Target, a bacterial glycosyltransferase subfamily 4-like N-terminal domain-containing protein: MNVGIDISQVVYEGTGVGRYVREMVKQIIQLDTNNTYVLFGSSLRQRNKLETFCDEVKNSNPSVKTVIISLPPTILDWLWNILHIIPIPWFTGPLDVFWSSDWTQPPLGKGVRGITTIHDVSFLHYPESFDKTIISVQNHRLKWAKRECQHFLCDSEATKRDAEKLLHIDPSRLSVIYPGYSSALNT

Starting binder, a 92-residue minibinder: GFLEFLARIIRRRARNAPSPDIAEVYGIILEYFDNARQLEEEARVELEDVGEDDEEKREEIREEYEEELEEIEEEQFEKLEELRERVRRRRQ

The two are predicted to dock like this:
Amino acid sequence: MNVGIDISQVVYEGTGVGRYVREMVKQIIQLDTNNTYVLFGSSLRQRNKLETFCDEVKNSNPSVKTVIISLPPTILDWLWNILHIIPIPWFTGPLDVFWSSDWTQPPLGKGVRGITTIHDVSFLHYPESFDKTIISVQNHRLKWAKRECQHFLCDSEATKRDAEKLLHIDPSRLSVIYPGYSSALNT
Amino acid sequence: GFLEFLARIIRRRARNAPSPDIAEVYGIILEYFDNARQLEEEARVELEDVGEDDEEKREEIREEYEEELEEIEEEQFEKLEELRERVRRRRQ
């Protein structure tokens, strides 16, 4: 299968989300030789961090393809979360699966299955403690993800429970996945 | 290149926008693309005028370009957020 992954958040070094994406991608690429991977990233000011990470991954698995573009997160938020235009295969080429970031949900295109990650839902618990832009981005992104994605990955059991209760996502569409530990934890 | 192709798609959609608010979103995005391309061209010309031997001046030009690009990005963010708030108020 052709599997696309949005790696844009690896530029946020020192954050939990950036570390999660970086660790998960490295392990998937190391462990899975049966699929073709396309890493998609977008950053205007931190493109060099995407390039460095992509070079690292391609050194360990030369069959990995990478596509890096220079659109800032604000533009992608409006193109994908608000307008919901310009499907991800326009950038990546043909895909069977796309794993979107926790910040944007692109239109997937015909025949592409969607997966996305929910890292936390604190903005649903404490909306008055969050910037209105963050809440708006998450609400619009999740509206499309709930319609178009077949599965949601949660980084904890607590997040999985919240996704079921607060986002009303069927638990059969939810899974908990930890970078580097998920296979050991599932035995 | 690919950004130019994307801009052509957005212009086409802007001509058939379903509402004035959506047309305004397209306009703001296209303005960002135009301003960013203009800044890149200006920096490119300045780098050509300095030549390859003056790395200190070349770095100053690159830093100025990045600062100006950040200003354009922030201005465009503010325009889009003002539009988001305007639309939200109309629905309340």

The target site is largely hydrophobic, including P72, I75, W78, L79, L83, I85, I86, W90 and F91. Around these lie target L44 and the polar R45, T74, D77, K132, T133 and S136. The binder meets this surface with three helices, and each round edits the running best, initially the starting binder. Every structure and outcome here is computed, and none has been measured.

Round 1. Binder V25, in helix 2, rests against target W78. What follows from V to A at position 25?

Prediction: The edit strongly outperforms the start in silico and is kept. A25 still touches W78, while binder L83 now reaches that ring and binder R88 meets target K132. The smaller side chain probably lets the helices settle more closely around the tryptophan.

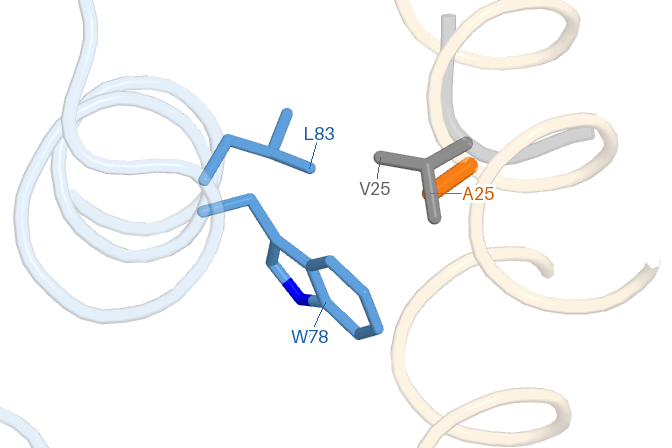
V to A at position 25 beside target W78 and L83, with the old side chain gray, the new one orange and target residues blue. Dashes in these pictures mark polar contacts in a single prediction; some don't hold up in repeat predictions, and the text doesn't count them.

Round 2. Binder Y32 covers target P72 and I75, E70 touches target R45, and E73 lies against target L44 and P72 while forming a salt bridge with R45. How do Y to R at position 32, E to H at position 70 and E to R at position 73 fare together?

Prediction: They are predicted to be severely damaging and are dropped. The binder cannot be placed reliably, so its contacts are unknown. Repulsion from target R45 is plausible, but no single edit can be blamed.

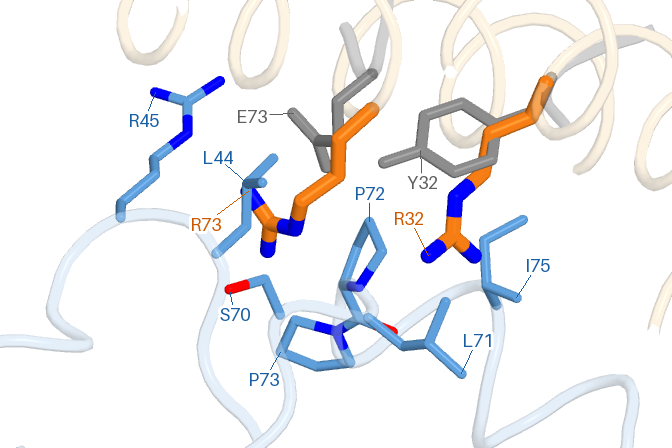
Y to R at position 32 and E to R at position 73, laid onto the earlier pose near target L44, R45, P72 and I75.

Round 3. In helix 1, binder I10 contacts target L79 and I86. What does I to V at position 10 do?

Prediction: This edit is predicted to be advantageous and is carried forward. V10 only grazes target L79, I85 and I86, and target L71 gains contact with binder L6 while losing binder F33. Trimming the side chain may let helix 1 seat better.

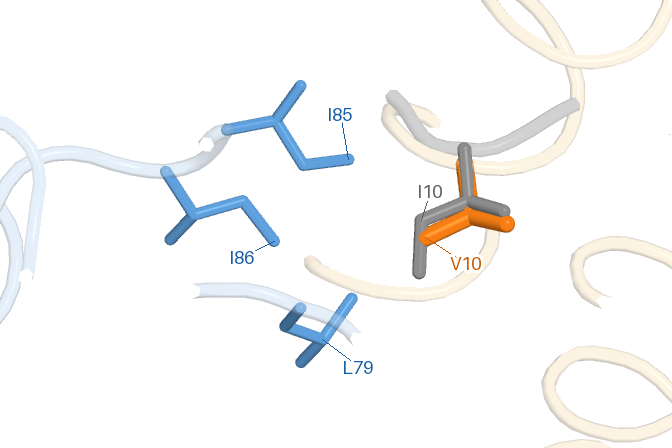
I to V at position 10, with target L79, I85 and I86.

Round 4. Binder E66, in helix 3, has no lasting contact with the target. What comes of E to L at position 66?

Prediction: The variant underperforms in silico and is discarded. L66 makes no lasting contact either. Elsewhere, binder L6 loses target F91 and binder E81 adds packing against target T133. The contacts offer no clear explanation.

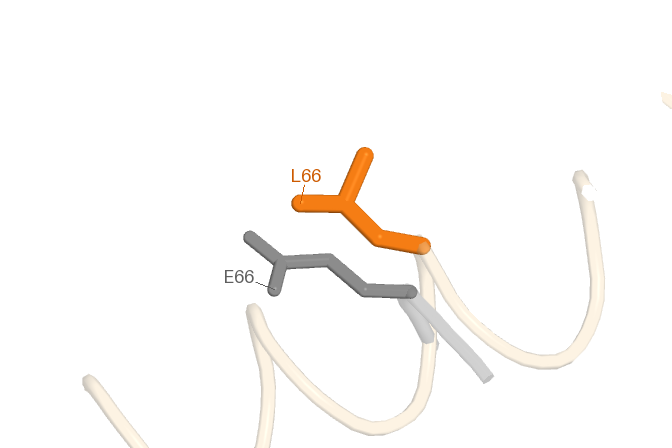
E to L at position 66, with no target residue near enough to draw.

Round 5. Binder R15, in helix 1, also sits clear of the target. How does R to K at position 15 compare?

Prediction: It is predicted to be tolerated, and the running best stands. Lysine keeps the positive charge and stays off the interface, which probably explains the lack of change.

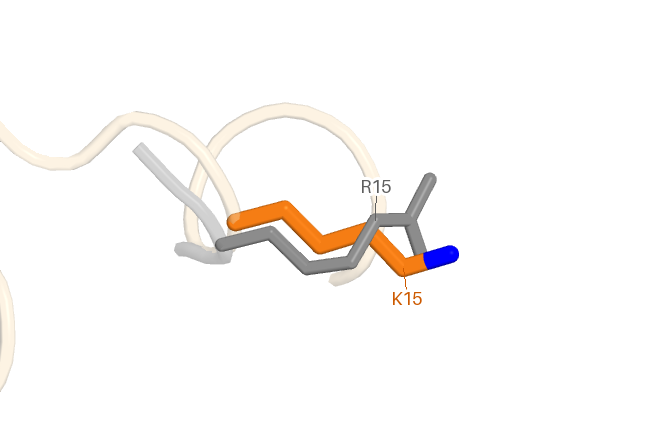
R to K at position 15, with no target residue within drawing range.

Round 6. Binder E73 nestles against target L44, R45 and P72 and pairs with the charge of R45. What happens with E to Q at position 73?

Prediction: The edit is predicted to be damaging and is not kept. Q73 retains L44 and P72 but loses the salt bridge, and binder I29 and Q76 slip off target I75. Glutamine is nearly the same shape as glutamate, so the negative charge is probably what matters.

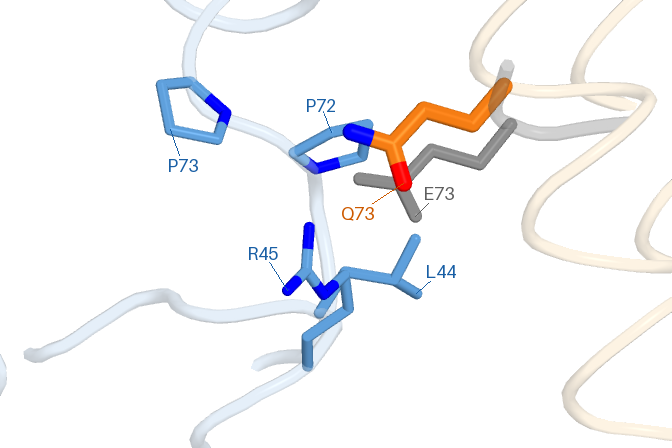
E to Q at position 73, with target L44, R45 and P72.

Round 7. Near the end of helix 3, binder R88 leans on target K132. What is the effect of R to W at position 88?

Prediction: The variant draws level in silico, leaving the running best in place. W88 also leans on K132, and binder R84 adds packing against target S136. This edge contact seems not to need a particular charge.

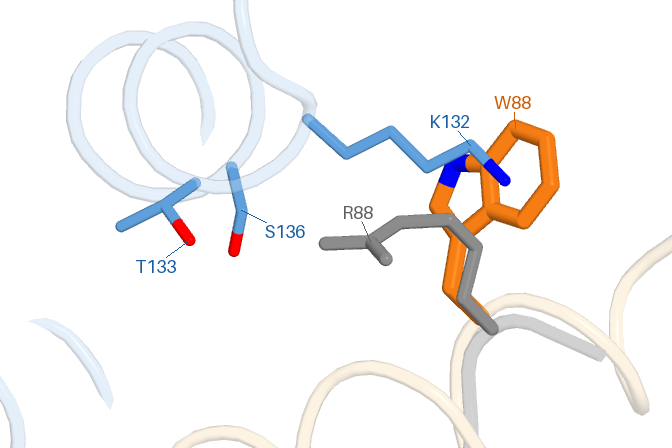
R to W at position 88, with target K132, T133 and S136.

Round 8. Binder A25 touches target W78, Y26 touches target L83, and L80 contacts target T74 and W78. What results from A to F at position 25, Y to L at position 26 and L to N at position 80?

Prediction: The set underperforms by a wide margin in silico and is dropped. No dependable pose emerges. Phenylalanine may crowd W78 and asparagine may weaken its hydrophobic surroundings, though the edits cannot be separated.

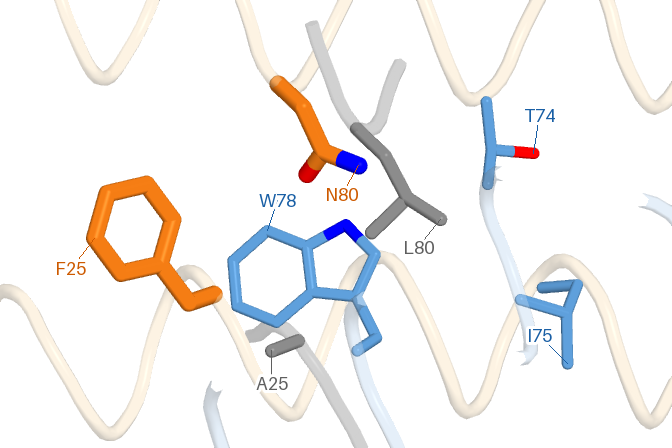
A to F at position 25 and L to N at position 80, with target T74, I75 and W78.

Round 9. Binder F2 contacts target I69, L71 and F91, E70 touches target R45, and V87 has no steady partner. How do F to L at position 2, E to Q at position 70 and V to M at position 87 perform?

Prediction: Together they outperform the running best in silico, and all are kept. L2 holds I69 and F91 but releases L71, Q70 stays on R45, and M87 reaches target W78. Methionine's longer reach may help enclose that ring, but its contribution is not isolated.

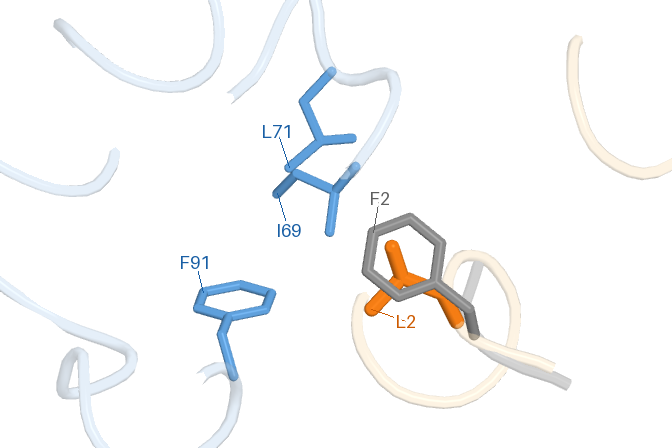
F to L at position 2, with target I69, L71 and F91.

Round 10. Binder Y32 spans target P72 and I75, L69 meets target L44, and R88 meets target K132. What about Y to S at position 32, L to V at position 69 and R to H at position 88?

Prediction: The combination is predicted to be damaging and is set aside. S32 keeps only I75, V69 touches L44 and R45, and H88 leaves K132. Binder E40 gains a salt bridge to target R47, but binder L2 and L6 each lose a hydrophobic contact. Lost packing may outweigh that gain.

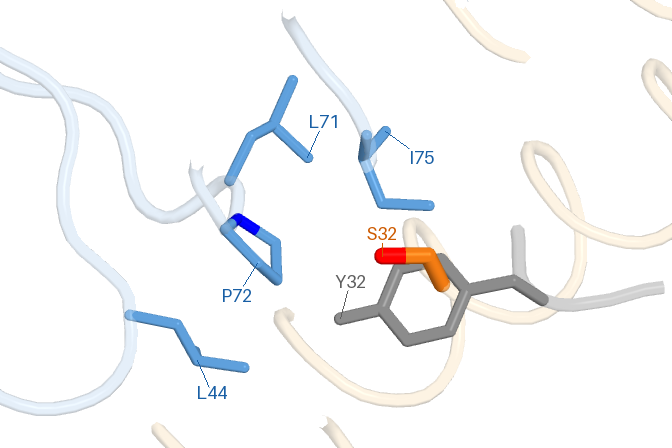
Y to S at position 32, with target L44, L71, P72 and I75.

Round 11. Binder N16 is off the interface, I22 touches target L83, and Q70 touches target R45. What follows from N to H at position 16, I to L at position 22 and Q to E at position 70?

Prediction: These edits are predicted to be tolerated and are not adopted. H16 stays clear, while L22 and E70 keep the same partners. Restoring glutamate without evident cost suggests that position 70 did not drive the gain in round 9.

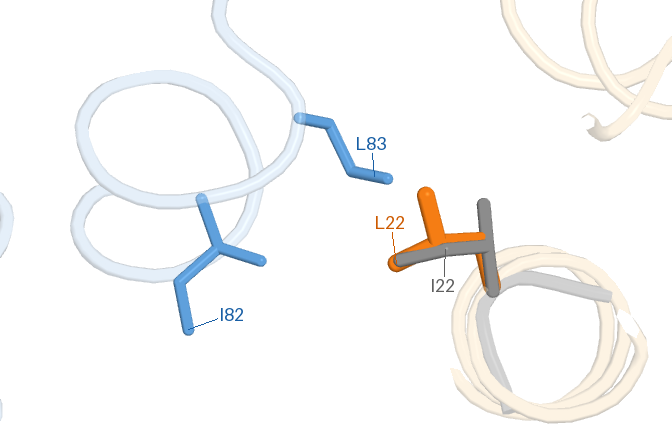
I to L at position 22, with target I82 and L83.

Round 12. From helix 3, binder Q76 lies against target I75. How does Q to R at position 76 fare?

Prediction: It underperforms in silico, so glutamine stays. R76 has no steady target contact, binder I29 loses I75, and binder L80 loses target T74. A long, charged side chain probably fits poorly beside this hydrophobic patch.

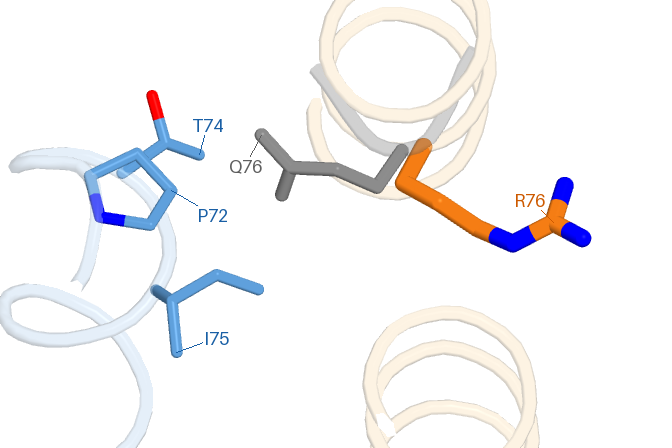
Q to R at position 76, with target P72, T74 and I75.

Round 13. Binder L6 contacts target L71, I86 and F91, E73 forms its salt bridge with target R45, and F77 rests on target T74. What comes of L to M at position 6, E to K at position 73 and F to W at position 77?

Prediction: Heavy damage is predicted, and the set is discarded. M6 and W77 keep their partners, but K73 touches only target P72, and packing around target T74 and I75 thins. Charge reversal beside R45 is the likeliest cause, consistent with rounds 2 and 6, though the other edits may contribute.

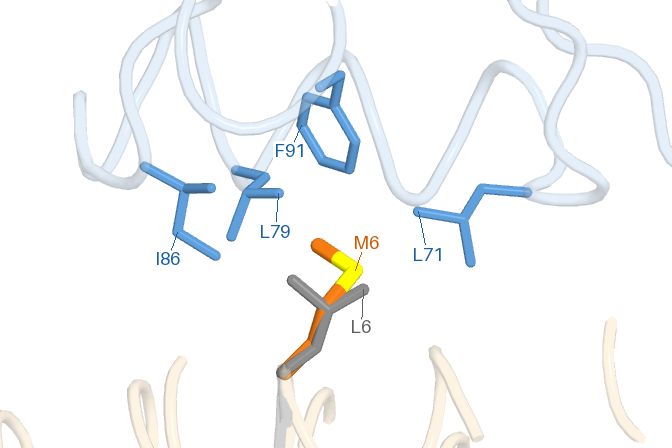
L to M at position 6, with target L71, L79, I86 and F91.

Round 14. Binder L83, in helix 3, sits against target W78. What does L to F at position 83 do?

Prediction: This single edit badly underperforms in silico and is dropped. F83 still touches W78, as binder I29 now does, but binder R84 loses packing on target W78 and T133, and binder Q76 loses target I75. The rigid ring probably pushes its neighbors out of place.

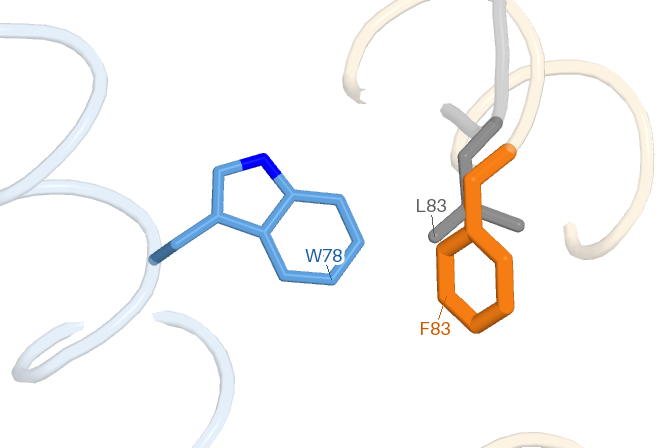
L to F at position 83, with target W78.

Round 15. Binder L6 contacts target L71, I86 and F91, Y32 covers target P72 and I75, and E81 hydrogen-bonds to target T133. How do L to M at position 6, Y to L at position 32 and E to Y at position 81 compare with the running best?

Prediction: They are predicted to be damaging and are not kept. M6 loses L71, L32 loses P72, and Y81 merely brushes T133 without the hydrogen bond. Binder F33 and F77 pick up contacts, but apparently not enough to compensate. Any of the edits could be responsible.

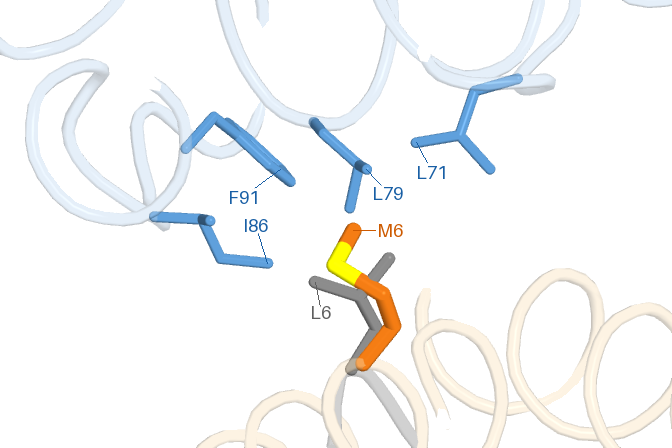
L to M at position 6, shown against target L71, L79, I86 and F91.

Round 16. Binder R13 touches target I85, F77 touches target T74, and L83 touches target W78. What happens with R to N at position 13, F to H at position 77 and L to M at position 83?

Prediction: The variant roughly matches the running best in silico and does not replace it. N13 keeps I85, H77 hydrogen-bonds to T74, and M83 keeps W78, although binder R84 loses that ring. Flexible methionine seems to fit where phenylalanine did not.

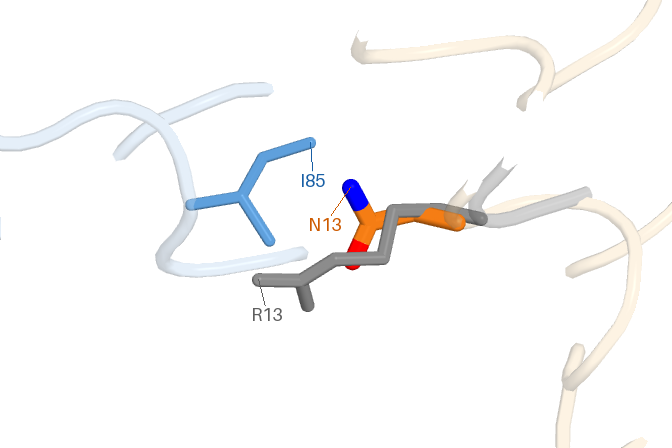
R to N at position 13, with target I85.

Round 17. Binder Q70 rests against target R45. What is the effect of Q to W at position 70?

Prediction: Tryptophan is predicted to be tolerated, and the running best is unchanged. W70 touches target L44 as well as R45 without clear benefit, suggesting a permissive position at the rim.

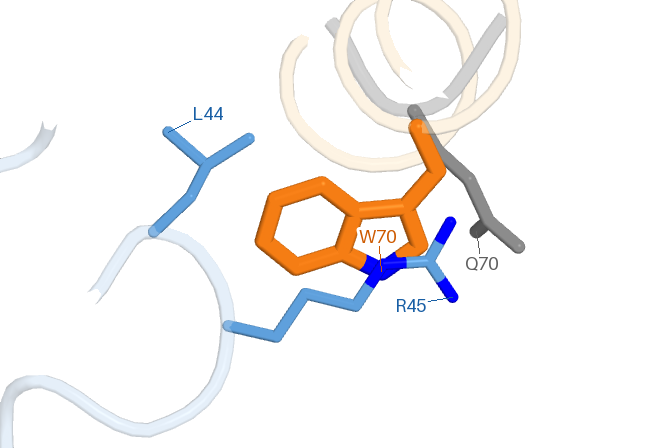
Q to W at position 70, with target L44 and R45.

The overall best is the round 9 design, which has a confidently modelled interface and greatly outperforms the start in silico. It carries F to L at position 2, I to V at position 10, V to A at position 25, E to Q at position 70 and V to M at position 87.

Final binder: GLLEFLARIVRRRARNAPSPDIAEAYGIILEYFDNARQLEEEARVELEDVGEDDEEKREEIREEYEEELQEIEEEQFEKLEELRERMRRRRQ

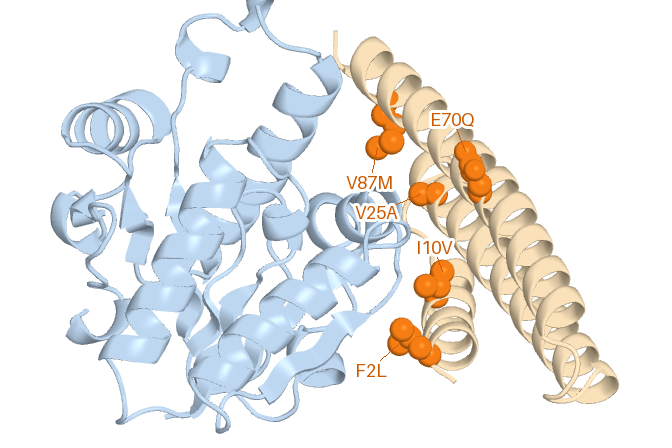
The whole final complex, with the target pale blue, the binder pale orange and side chains that differ from the start as orange spheres.

The predictions favor a close hydrophobic fit around target W78, built from a small residue at binder position 25, leucine at 80, leucine or methionine at 83, and possibly methionine at 87. Along helix 1, they favor valine over isoleucine at 10 and retain hydrophobic side chains at 2, 5, 6 and 9 against target I69, L71, I86, W90 and F91. Binder I29, Y32, F33 and Q76 cover target I75. Every variant replacing Y32 underperforms, though always alongside other edits.

Among polar contacts, the clearest predicted preference is glutamate at binder position 73, opposite target R45. The best design also keeps binder R84 paired with target D77 and S136, and binder E81 with target T133, although their value is not tested alone. Binder positions 15, 70 and 88 allow some variety. The predictions argue against neutral or positive residues at 73, arginine at 76, phenylalanine at 83, leucine at 66 and, less certainly, bulk at 25.